# Fitting an antibody to a heavy-metal-associated domain

An arginine on a helix, with a lysine one turn further along, marked this site on a heavy-metal-associated domain-containing protein from Allomuricauda. Acidic residues and hydrophobic patches lay nearby. All structures and changes in binding described here were predicted, not measured.

Target sequence: MSFLSKNIVPDTRGRIFTTNAETMDDLAEIKRQLLKMKGIDDVTIDHKKYPKELVVRTNRMVSVENIQKEVGKLGFDILSKGIFAI

Starting antibody Fv: VH: QVQLQQSGAEVMKPGASVKISCKGTGYSSPAFTVEWVKQRPGHGLERIGEIILNADTINYNEKFRGKATFTADKSSKTAYMQLSSLTSEDSAVYYCARLPHLNVGFAYWGQGTSVTVSS VL: DVLMTQTPLSLPVSLGDQASISCRSSQSLLDDNTSTYLEWYLQKPGQSPKLLIYKTSNLQSGVPDRFSGSGSGTDFTLKISRVEAEDLGVYYCFQLRNNIETFGGGTKLEIK

Here is the predicted structure of the unmutated complex.
């Protein structure tokens, strides 16, 4: 539980995050920067929800803290909503 | 309705410097990336690098480190690229560009700025 | 750096022909992923480049279905099933997975 709350493991469902980014341009920038990170396989954005959501899939173990740091560099926050996208 | 407006054409002498501007309109947020791209006549597109205005983050293609310098004015949503120590190889059209909504890539392009370096 | 090599440099065609443009990367763009972020752009004469295809095979909104993209790893292909006059110009591939995003050298699609 503590390991999975801190780390994303490879899973076809991915991991859901919420963000305070609101515009399509900001969400696109978050997606682009996350896709540059080693181990990020894909990022899918659900812009119809509030707060906005992203589903991050990985091909290896990736730290949630590192994802939060990368999004923070853009001036936004990102928080894990749960362990698996459903 | 993002629009990128670039400064006008420049004719420069070798060894001089030039500063190209790229003003964005239609932005509603401070966090965005401006990409810079070079196109020489008869050559393809070369990515110079990017600046993220809110995060004060700059990434250069290593080929252009020392040649290009990125700055920005956040209040006017304007990005700048300065090219130093100009040579004839710097004669090109320079574009600024910005990502599409969610497709990740260059969807919004400025009109281009022609720089001609002649003796 | 990832080098993107396009072939051919120039592709003369007649209207209605099929066209095929190749793009090869110096390293695999797959990197254990199932998704490959490889794009195709068209630059028509006197215009800025326009996105045609993203993520190897997905058509950008408004792009006709006579365009298709395929490939994985190091080898990628753009096909046009029946070339129309509006398709003429220079095509670029572009990779965006690694820290250094790079364009291919371009392929000019032109009338015979």
């Amino acid at each position: 539980m503590s390991f999975l709350s801190k780390n994303i493991v490879p899973d076809t469902r991915g991991r859901i995050f919420t963000t305070n980014a609101e515009t399509m341009d900001d969400l696109a920038e978050i997606k682009r920067q996350l896709l540059k990170m080693k181990g990020i396989d894909d990022v899918t954005i659900d812009h119809k929800k509030y707060p906005k959501e992203l589903v991050v899939r990985t091909n290896r173990m990736v730290s949630v803290e590192n994802i939060q740091k990368e999004v923070g560099k853009l001036g936004f926050d990102i928080l894990s909503k749960g362990i698996f996208a459903i | 309705q993002v629009q990128l407006q670039q400064s006008g054409a420049e004719v420069m002498k070798p060894g001089a410097s030039v500063k190209i501007s790229c003003k964005g309109t239609g932005y509603s947020s401070p966090a965005f990336t401006v990409e810079w791209v070079k196109q020489r006549p008869g050559h393809g597109l070369e990515r110079i690098g990017e600046i993220i205005l809110n995060a004060d983050t700059i990434n250069y293609n290593e080929k252009f480190r020392g040649k290009a310098t990125f700055t920005a004015d956040k209040s006017s949503k304007t990005a700048y690229m300065q090219l130093s120590s100009l040579t004839s190889e710097d004669s090109a059209v320079y574009y600024c560009a910005r990502l599409p909504h969610l497709n990740v890539g260059f969807a919004y392009w400025g009109q281009g700025t022609s720089v001609t370096v002649s003796s | 750096d990832v080098l993107m090599t396009q072939t051919p440099l120039s592709l003369p065609v007649s209207l209605g022909d099929q066209a095929s443009i190749s793009c090869r990367s110096s390293q695999s763009l797959l990197d254990d992923n199932t998704s490959t972020y490889l794009e195709w752009y068209l630059q028509k004469p006197g215009q800025s480049p326009k996105l045609l295809i993203y993520k190897t095979s997905n058509l950008q909104s408004g792009v006709p279905d006579r365009f298709s993209g395929s490939g994985s790893g190091t080898d990628f292909t753009l096909k046009i099933s029946r070339v129309e006059a509006e398709d003429l110009g220079v095509y670029y591939c572009f990779q965006l997975r690694n820290n250094i995003e790079t364009f291919g050298g371009g392929t000019k699609l032109e009338i015979k």

Numbering runs sequentially along each chain; antibody residues are labelled heavy or light.

## Round 1

Heavy Ala55Leu + heavy His101Ser + light Arg97Tyr replaced residues that touched target Lys73, Met24 and the Ile40 backbone, respectively. Predicted binding was much weaker than at the start. No reliable pose emerged, leaving the cause unclear.

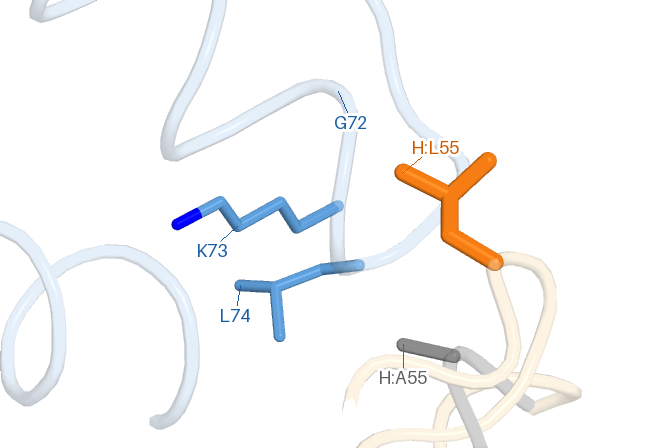
Heavy Ala55Leu beside target Lys73 and Leu74, with the old side chain gray, the new one orange and the target blue. Only one of the repeated predictions is pictured each time, with dashes for its possible hydrogen bonds; the text goes by what most predictions agree on, which may be fewer bonds.

## Round 2

In heavy Pro30Lys + Ala55Thr + Leu99Ile, the proline had lacked steady contact, the alanine had rested on target Lys73, and the leucine on Glu29 and Arg32. The variant was predicted to bind much better and became the running best.

Heavy Lys30 packed on target Phe76 and hydrogen-bonded through its backbone to Asp26, plausibly because it had the amide hydrogen that proline lacks. Heavy Thr55 bonded to the target Lys73 backbone and reached Leu74, while heavy Ile99 added target Ala28. No single edit could be credited.

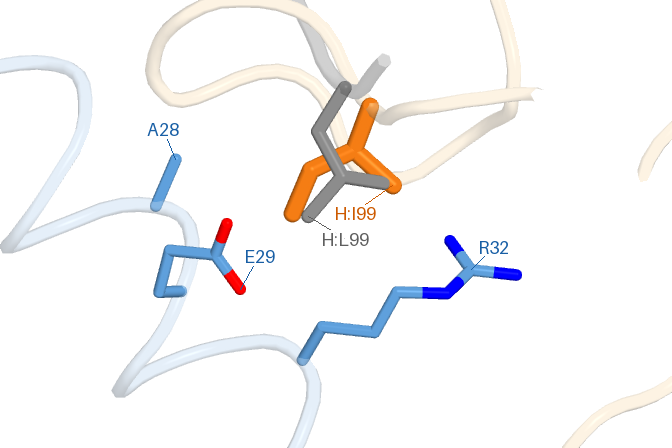
Heavy Leu99Ile with target Ala28, Glu29 and Arg32.

## Round 3

Heavy Thr55Asn + heavy Arg98Leu + light Glu101Arg altered the contact with target Lys73 and salt bridges to Glu29 and Lys36, respectively. Predicted binding was far weaker, with no dependable pose. Removing one charge pair and making another repulsive probably hurt.

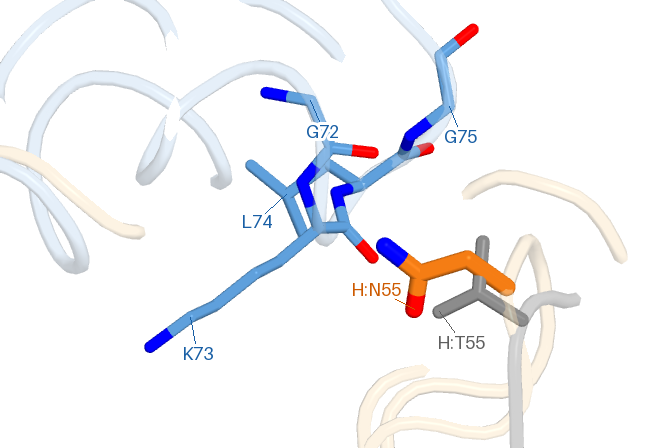
Heavy Thr55Asn, laid onto the earlier pose, near target Lys73 and Leu74.

## Round 4

Heavy Val104Trp + light Leu96Trp + light Arg97Tyr changed three residues packed around target Leu35. The arginine also bonded to the target Ile40 and Asp41 backbones.

The result was predicted to bind much worse. The pose shifted: heavy Trp104 packed only on target Ala28, and light Tyr97 grazed Lys38, though light Trp96 held target Leu35 and Lys36. Added bulk or lost backbone bonds may have been responsible.

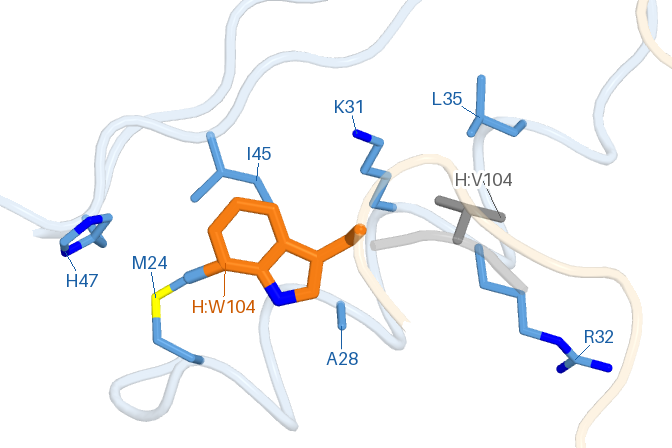
Heavy Val104Trp among target Ala28, Lys31, Arg32 and Leu35.

## Round 5

Before heavy Lys30His + Thr33Arg + Gly105Glu, the lysine contacted target Asp26 and Phe76, the threonine hydrogen-bonded to Glu29, and the glycine brushed Arg32. Predicted binding weakened sharply, and no pose was trustworthy. Long charged side chains may have crowded spaces that suited small ones.

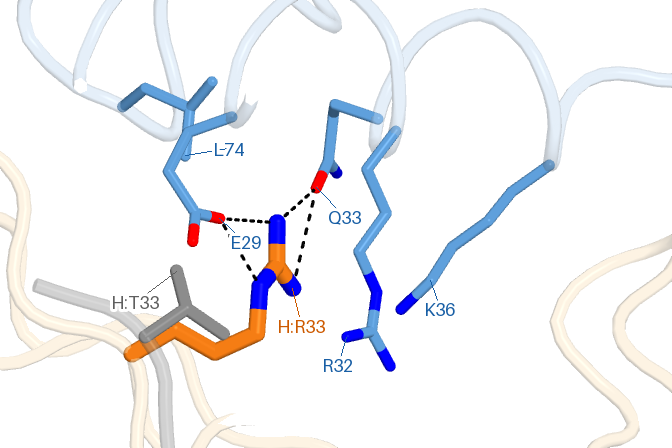
Heavy Thr33Arg near target Glu29, Arg32 and Gln33.

## Round 6

Heavy Lys30Arg + light Thr36Met + light Tyr37Ser revisited that lysine and replaced a threonine with no steady contact. The tyrosine had packed on target Lys31, Leu35 and Asp42, hydrogen-bonding to the last.

This combination was predicted to bind far worse. In a shifted pose, heavy Arg30 kept its contacts and added the target Gly75 backbone, but light Met36 hardly engaged and light Ser37 lost contact. The missing ring was the likeliest cost.

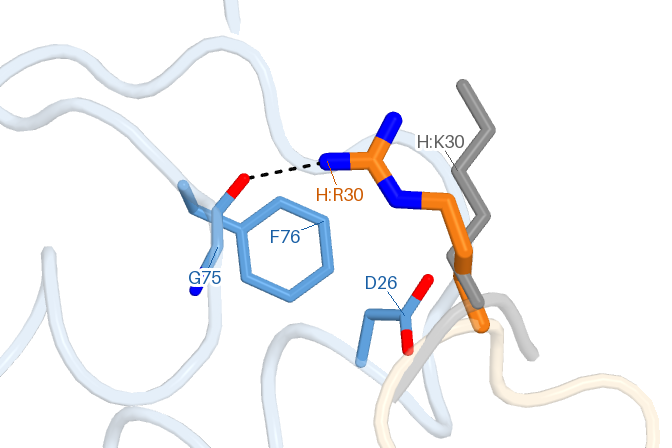
Heavy Lys30Arg with target Asp26, Gly75 and Phe76.

## Round 7

Heavy Ser28Gln + light Asn99Ile + light Glu101Ile replaced faint contacts with target Thr23, Asp25 and Lys36, along with the glutamate's salt bridge to Lys36. Predicted binding was weaker. Heavy Gln28 stayed marginal and neither isoleucine held contact, suggesting that the target lysine needed its acidic partner.

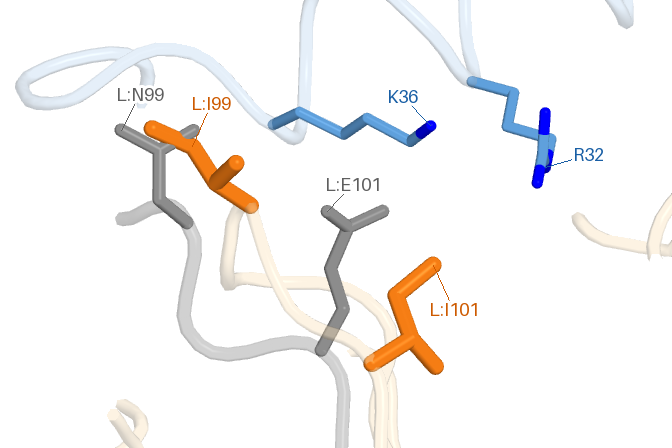
Light Glu101Ile and Asn99Ile near target Arg32 and Lys36.

## Round 8

Heavy Val104Leu + light Leu96Trp + light Arg97Tyr returned to the trio around target Leu35, where the valine also touched Lys31 and Arg32. Predicted binding was much weaker. Light Trp96 packed on target Arg32 and Leu35, but heavy Leu104 only skimmed Ala28 and light Tyr97 disengaged. Losing the arginine's backbone bonds was a suspect shared with round 4.

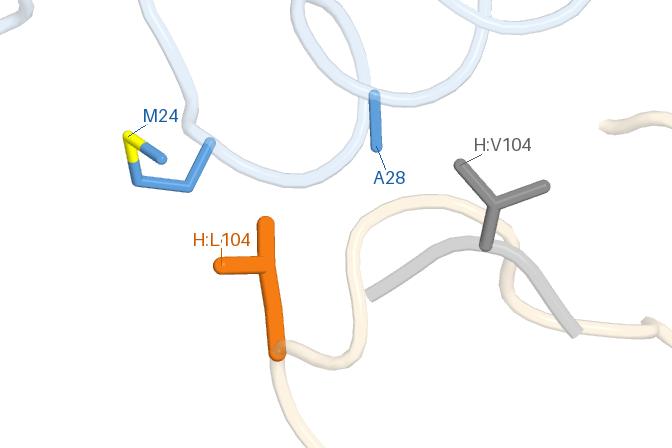
Heavy Val104Leu near target Met24 and Ala28, with the old binder laid onto the new pose.

## Round 9

Heavy Thr55Ser + light Thr36Val + light Phe94Leu changed the threonine on target Lys73 and Leu74, a threonine without steady contact, and a ring grazing Arg32. The variant was predicted to bind worse. Heavy Ser55 kept target Lys73 but lost Leu74, and neither new light residue engaged. These small losses did not clearly explain the outcome.

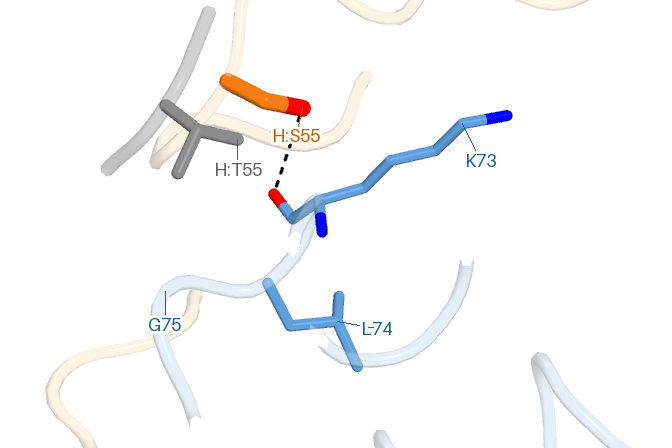
Heavy Thr55Ser beside target Lys73, Leu74 and Gly75.

## Round 10

Heavy Tyr27Trp + Ser28Leu + Ser29Arg covered three residues near target Asp25, of which only the last packed against it. Predicted binding came out weaker. Heavy Arg29 formed salt bridges with target Asp25 and Glu29, while its two edited neighbours lost contact. Exposed charge pairs may have gained too little to repay their lost hydration.

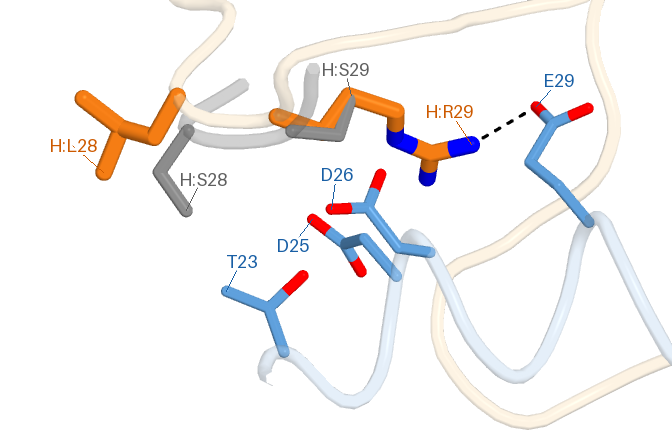
Heavy Ser29Arg and Ser28Leu near target Thr23, Asp25, Asp26 and Glu29.

## Round 11

With heavy Val104Ile + heavy Phe106Trp + light Asn99Met, two residues packed on target Arg32 were replaced, as was one brushing Lys36. This design was predicted to bind worse. Light Met99 gained packing and a backbone bond at target Lys36, but both heavy residues left Arg32, which probably outweighed the gain.

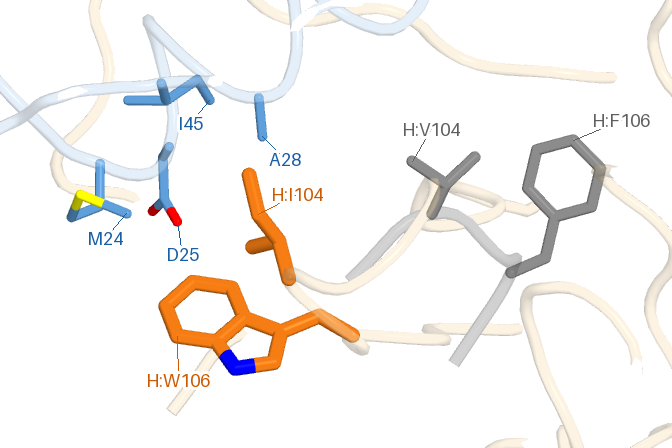
Heavy Val104Ile and Phe106Trp near target Met24 and Ala28, with the old binder laid onto the new pose.

## Round 12

Heavy His101Gln + light Arg97Phe + light Asn99Arg involved the histidine on target Met24 and Asp25, the arginine bonded to the Ile40 and Asp41 backbones, and the asparagine near Lys36. Predicted binding weakened. Light Arg99 gained a backbone bond to target Lys36, but the other replacements hardly touched the target. Phenylalanine's inability to donate side-chain hydrogen bonds likely contributed.

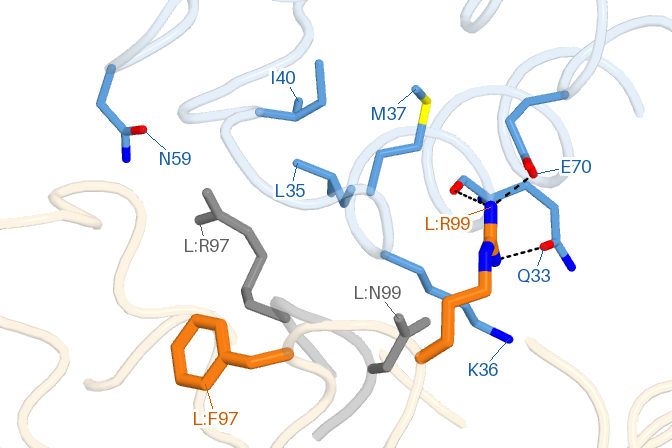
Light Arg97Phe and Asn99Arg near target Leu35, Lys36 and Ile40.

## Round 13

Heavy Ser28Ala + light Lys55Tyr + light Phe94Ser replaced the lysine's salt bridge to target Asp42 and two glancing contacts, near Asp25 and Arg32. Much weaker binding was predicted, without a credible pose. The lost charge pair or the loss of a ring supporting the light loop could have mattered.

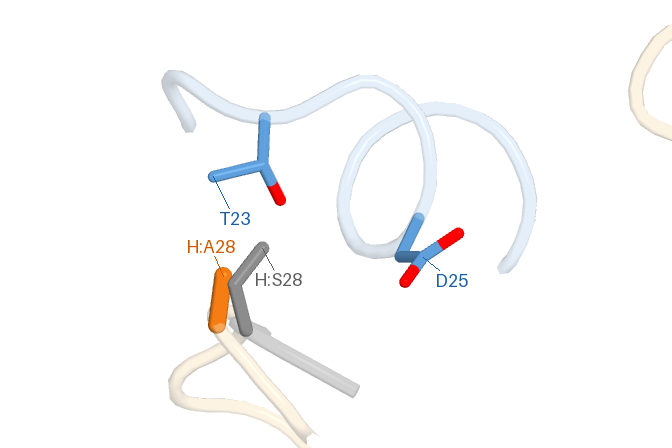
Heavy Ser28Ala near target Thr23 and Asp25.

## Round 14

Light Tyr37Trp + Leu96Ser + Arg97Lys changed three residues packed on target Leu35, two of which also hydrogen-bonded to the stretch from Ile40 to Asp42. The variant was predicted to bind far worse and had no convincing pose. Keeping a ring and a positive charge did not suffice, perhaps because exact shape mattered.

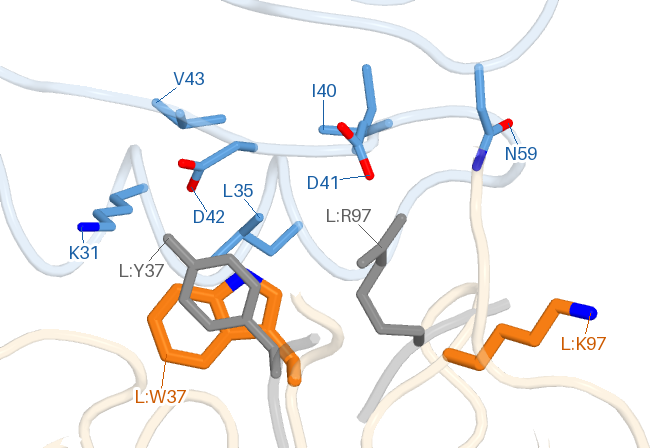
Light Tyr37Trp and Arg97Lys, laid onto the earlier pose, near target Leu35, Ile40 and Asp42.

## Round 15

In heavy Phe32Asn + heavy Val104Leu + light Leu96Trp, the phenylalanine had grazed target Glu29, the valine had packed on Lys31, Arg32 and Leu35, and the leucine on Leu35 and Lys36. Predicted binding was stronger, making this the running best.

Heavy Asn32 bonded through its backbone to target Glu29. Heavy Leu104 packed on target Ala28, Lys31 and Arg32, with a backbone bond to Arg32, and light Trp96 spanned target Arg32, Leu35 and Lys36. The nonpolar stems of those basic residues probably suited such packing. Round 8 shared two edits, implicating light Arg97Tyr there, although heavy Phe32Asn also distinguished the variants.

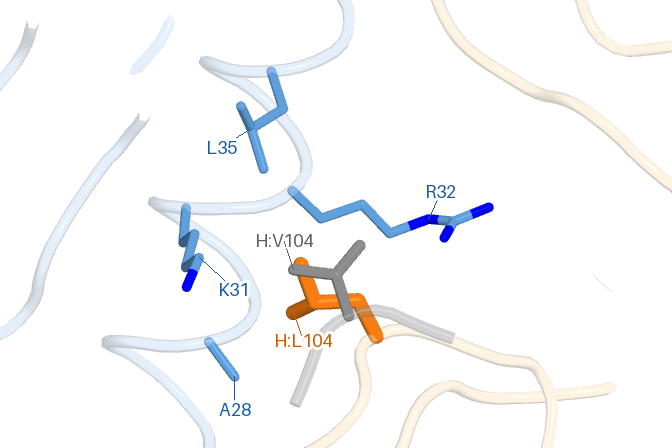
Heavy Val104Leu against target Ala28, Lys31, Arg32 and Leu35.

## Round 16

Heavy His101Arg + light Asp32Gln + light Trp96Ser changed the histidine on target Met24 and Asp25, an aspartate on Asn59, and the newly added ring. Predicted binding was much weaker. Heavy Arg101 kept its packing but lost the hydrogen bond to target Asp25, and light Gln32 bonded through its backbone to target Asn59. Light Ser96 lost contact, probably leaving a costly gap.

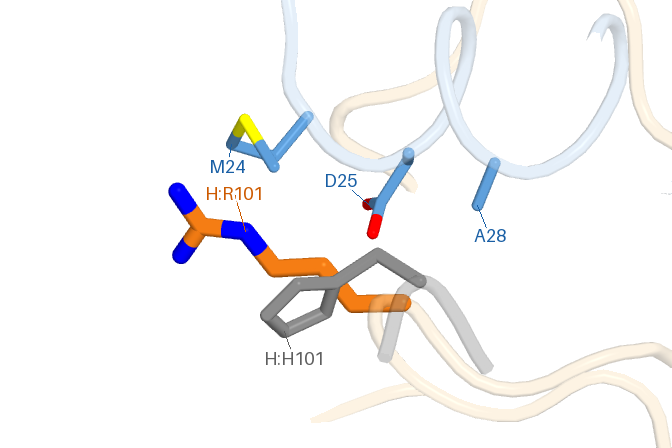
Heavy His101Arg beside target Met24, Asp25 and Ala28.

## What the target wanted

The overall best came from round 15 and carried the edits of rounds 2 and 15. It was predicted to bind much better than the start.

Final antibody Fv: VH: QVQLQQSGAEVMKPGASVKISCKGTGYSSKANTVEWVKQRPGHGLERIGEIILNTDTINYNEKFRGKATFTADKSSKTAYMQLSSLTSEDSAVYYCARIPHLNLGFAYWGQGTSVTVSS VL: DVLMTQTPLSLPVSLGDQASISCRSSQSLLDDNTSTYLEWYLQKPGQSPKLLIYKTSNLQSGVPDRFSGSGSGTDFTLKISRVEAEDLGVYYCFQWRNNIETFGGGTKLEIK

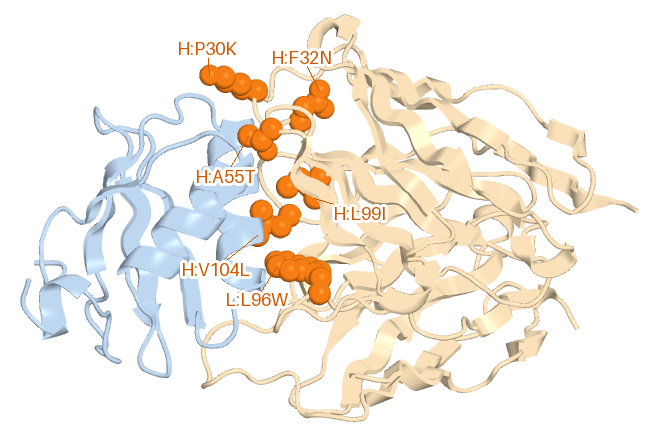
The final complex, with the target pale blue, the binder pale orange and side chains that differ from the start as orange spheres.

The predictions favored nonpolar packing along target Ala28 to Lys36, supplied by heavy Ile99, Leu104 and Phe106 and light Tyr37 and Trp96. They also favored acidic partners: light Glu39 for target Arg32, and heavy Glu50 and light Glu101 for target Lys36.

Around that core, the preferred design offered hydrogen bonds. Heavy residues 29 to 33 met target Asp26 and Glu29, largely through backbone, and heavy His101 met target Asp25. Heavy Thr55 and light Arg97 reached the target backbone at Lys73 and Ile40, respectively.

The predictions argued against replacing light Arg97, shrinking light positions 37 or 96 to serine, or removing the charge of light Glu101. Because edits always came in threes, each preference remained an inference.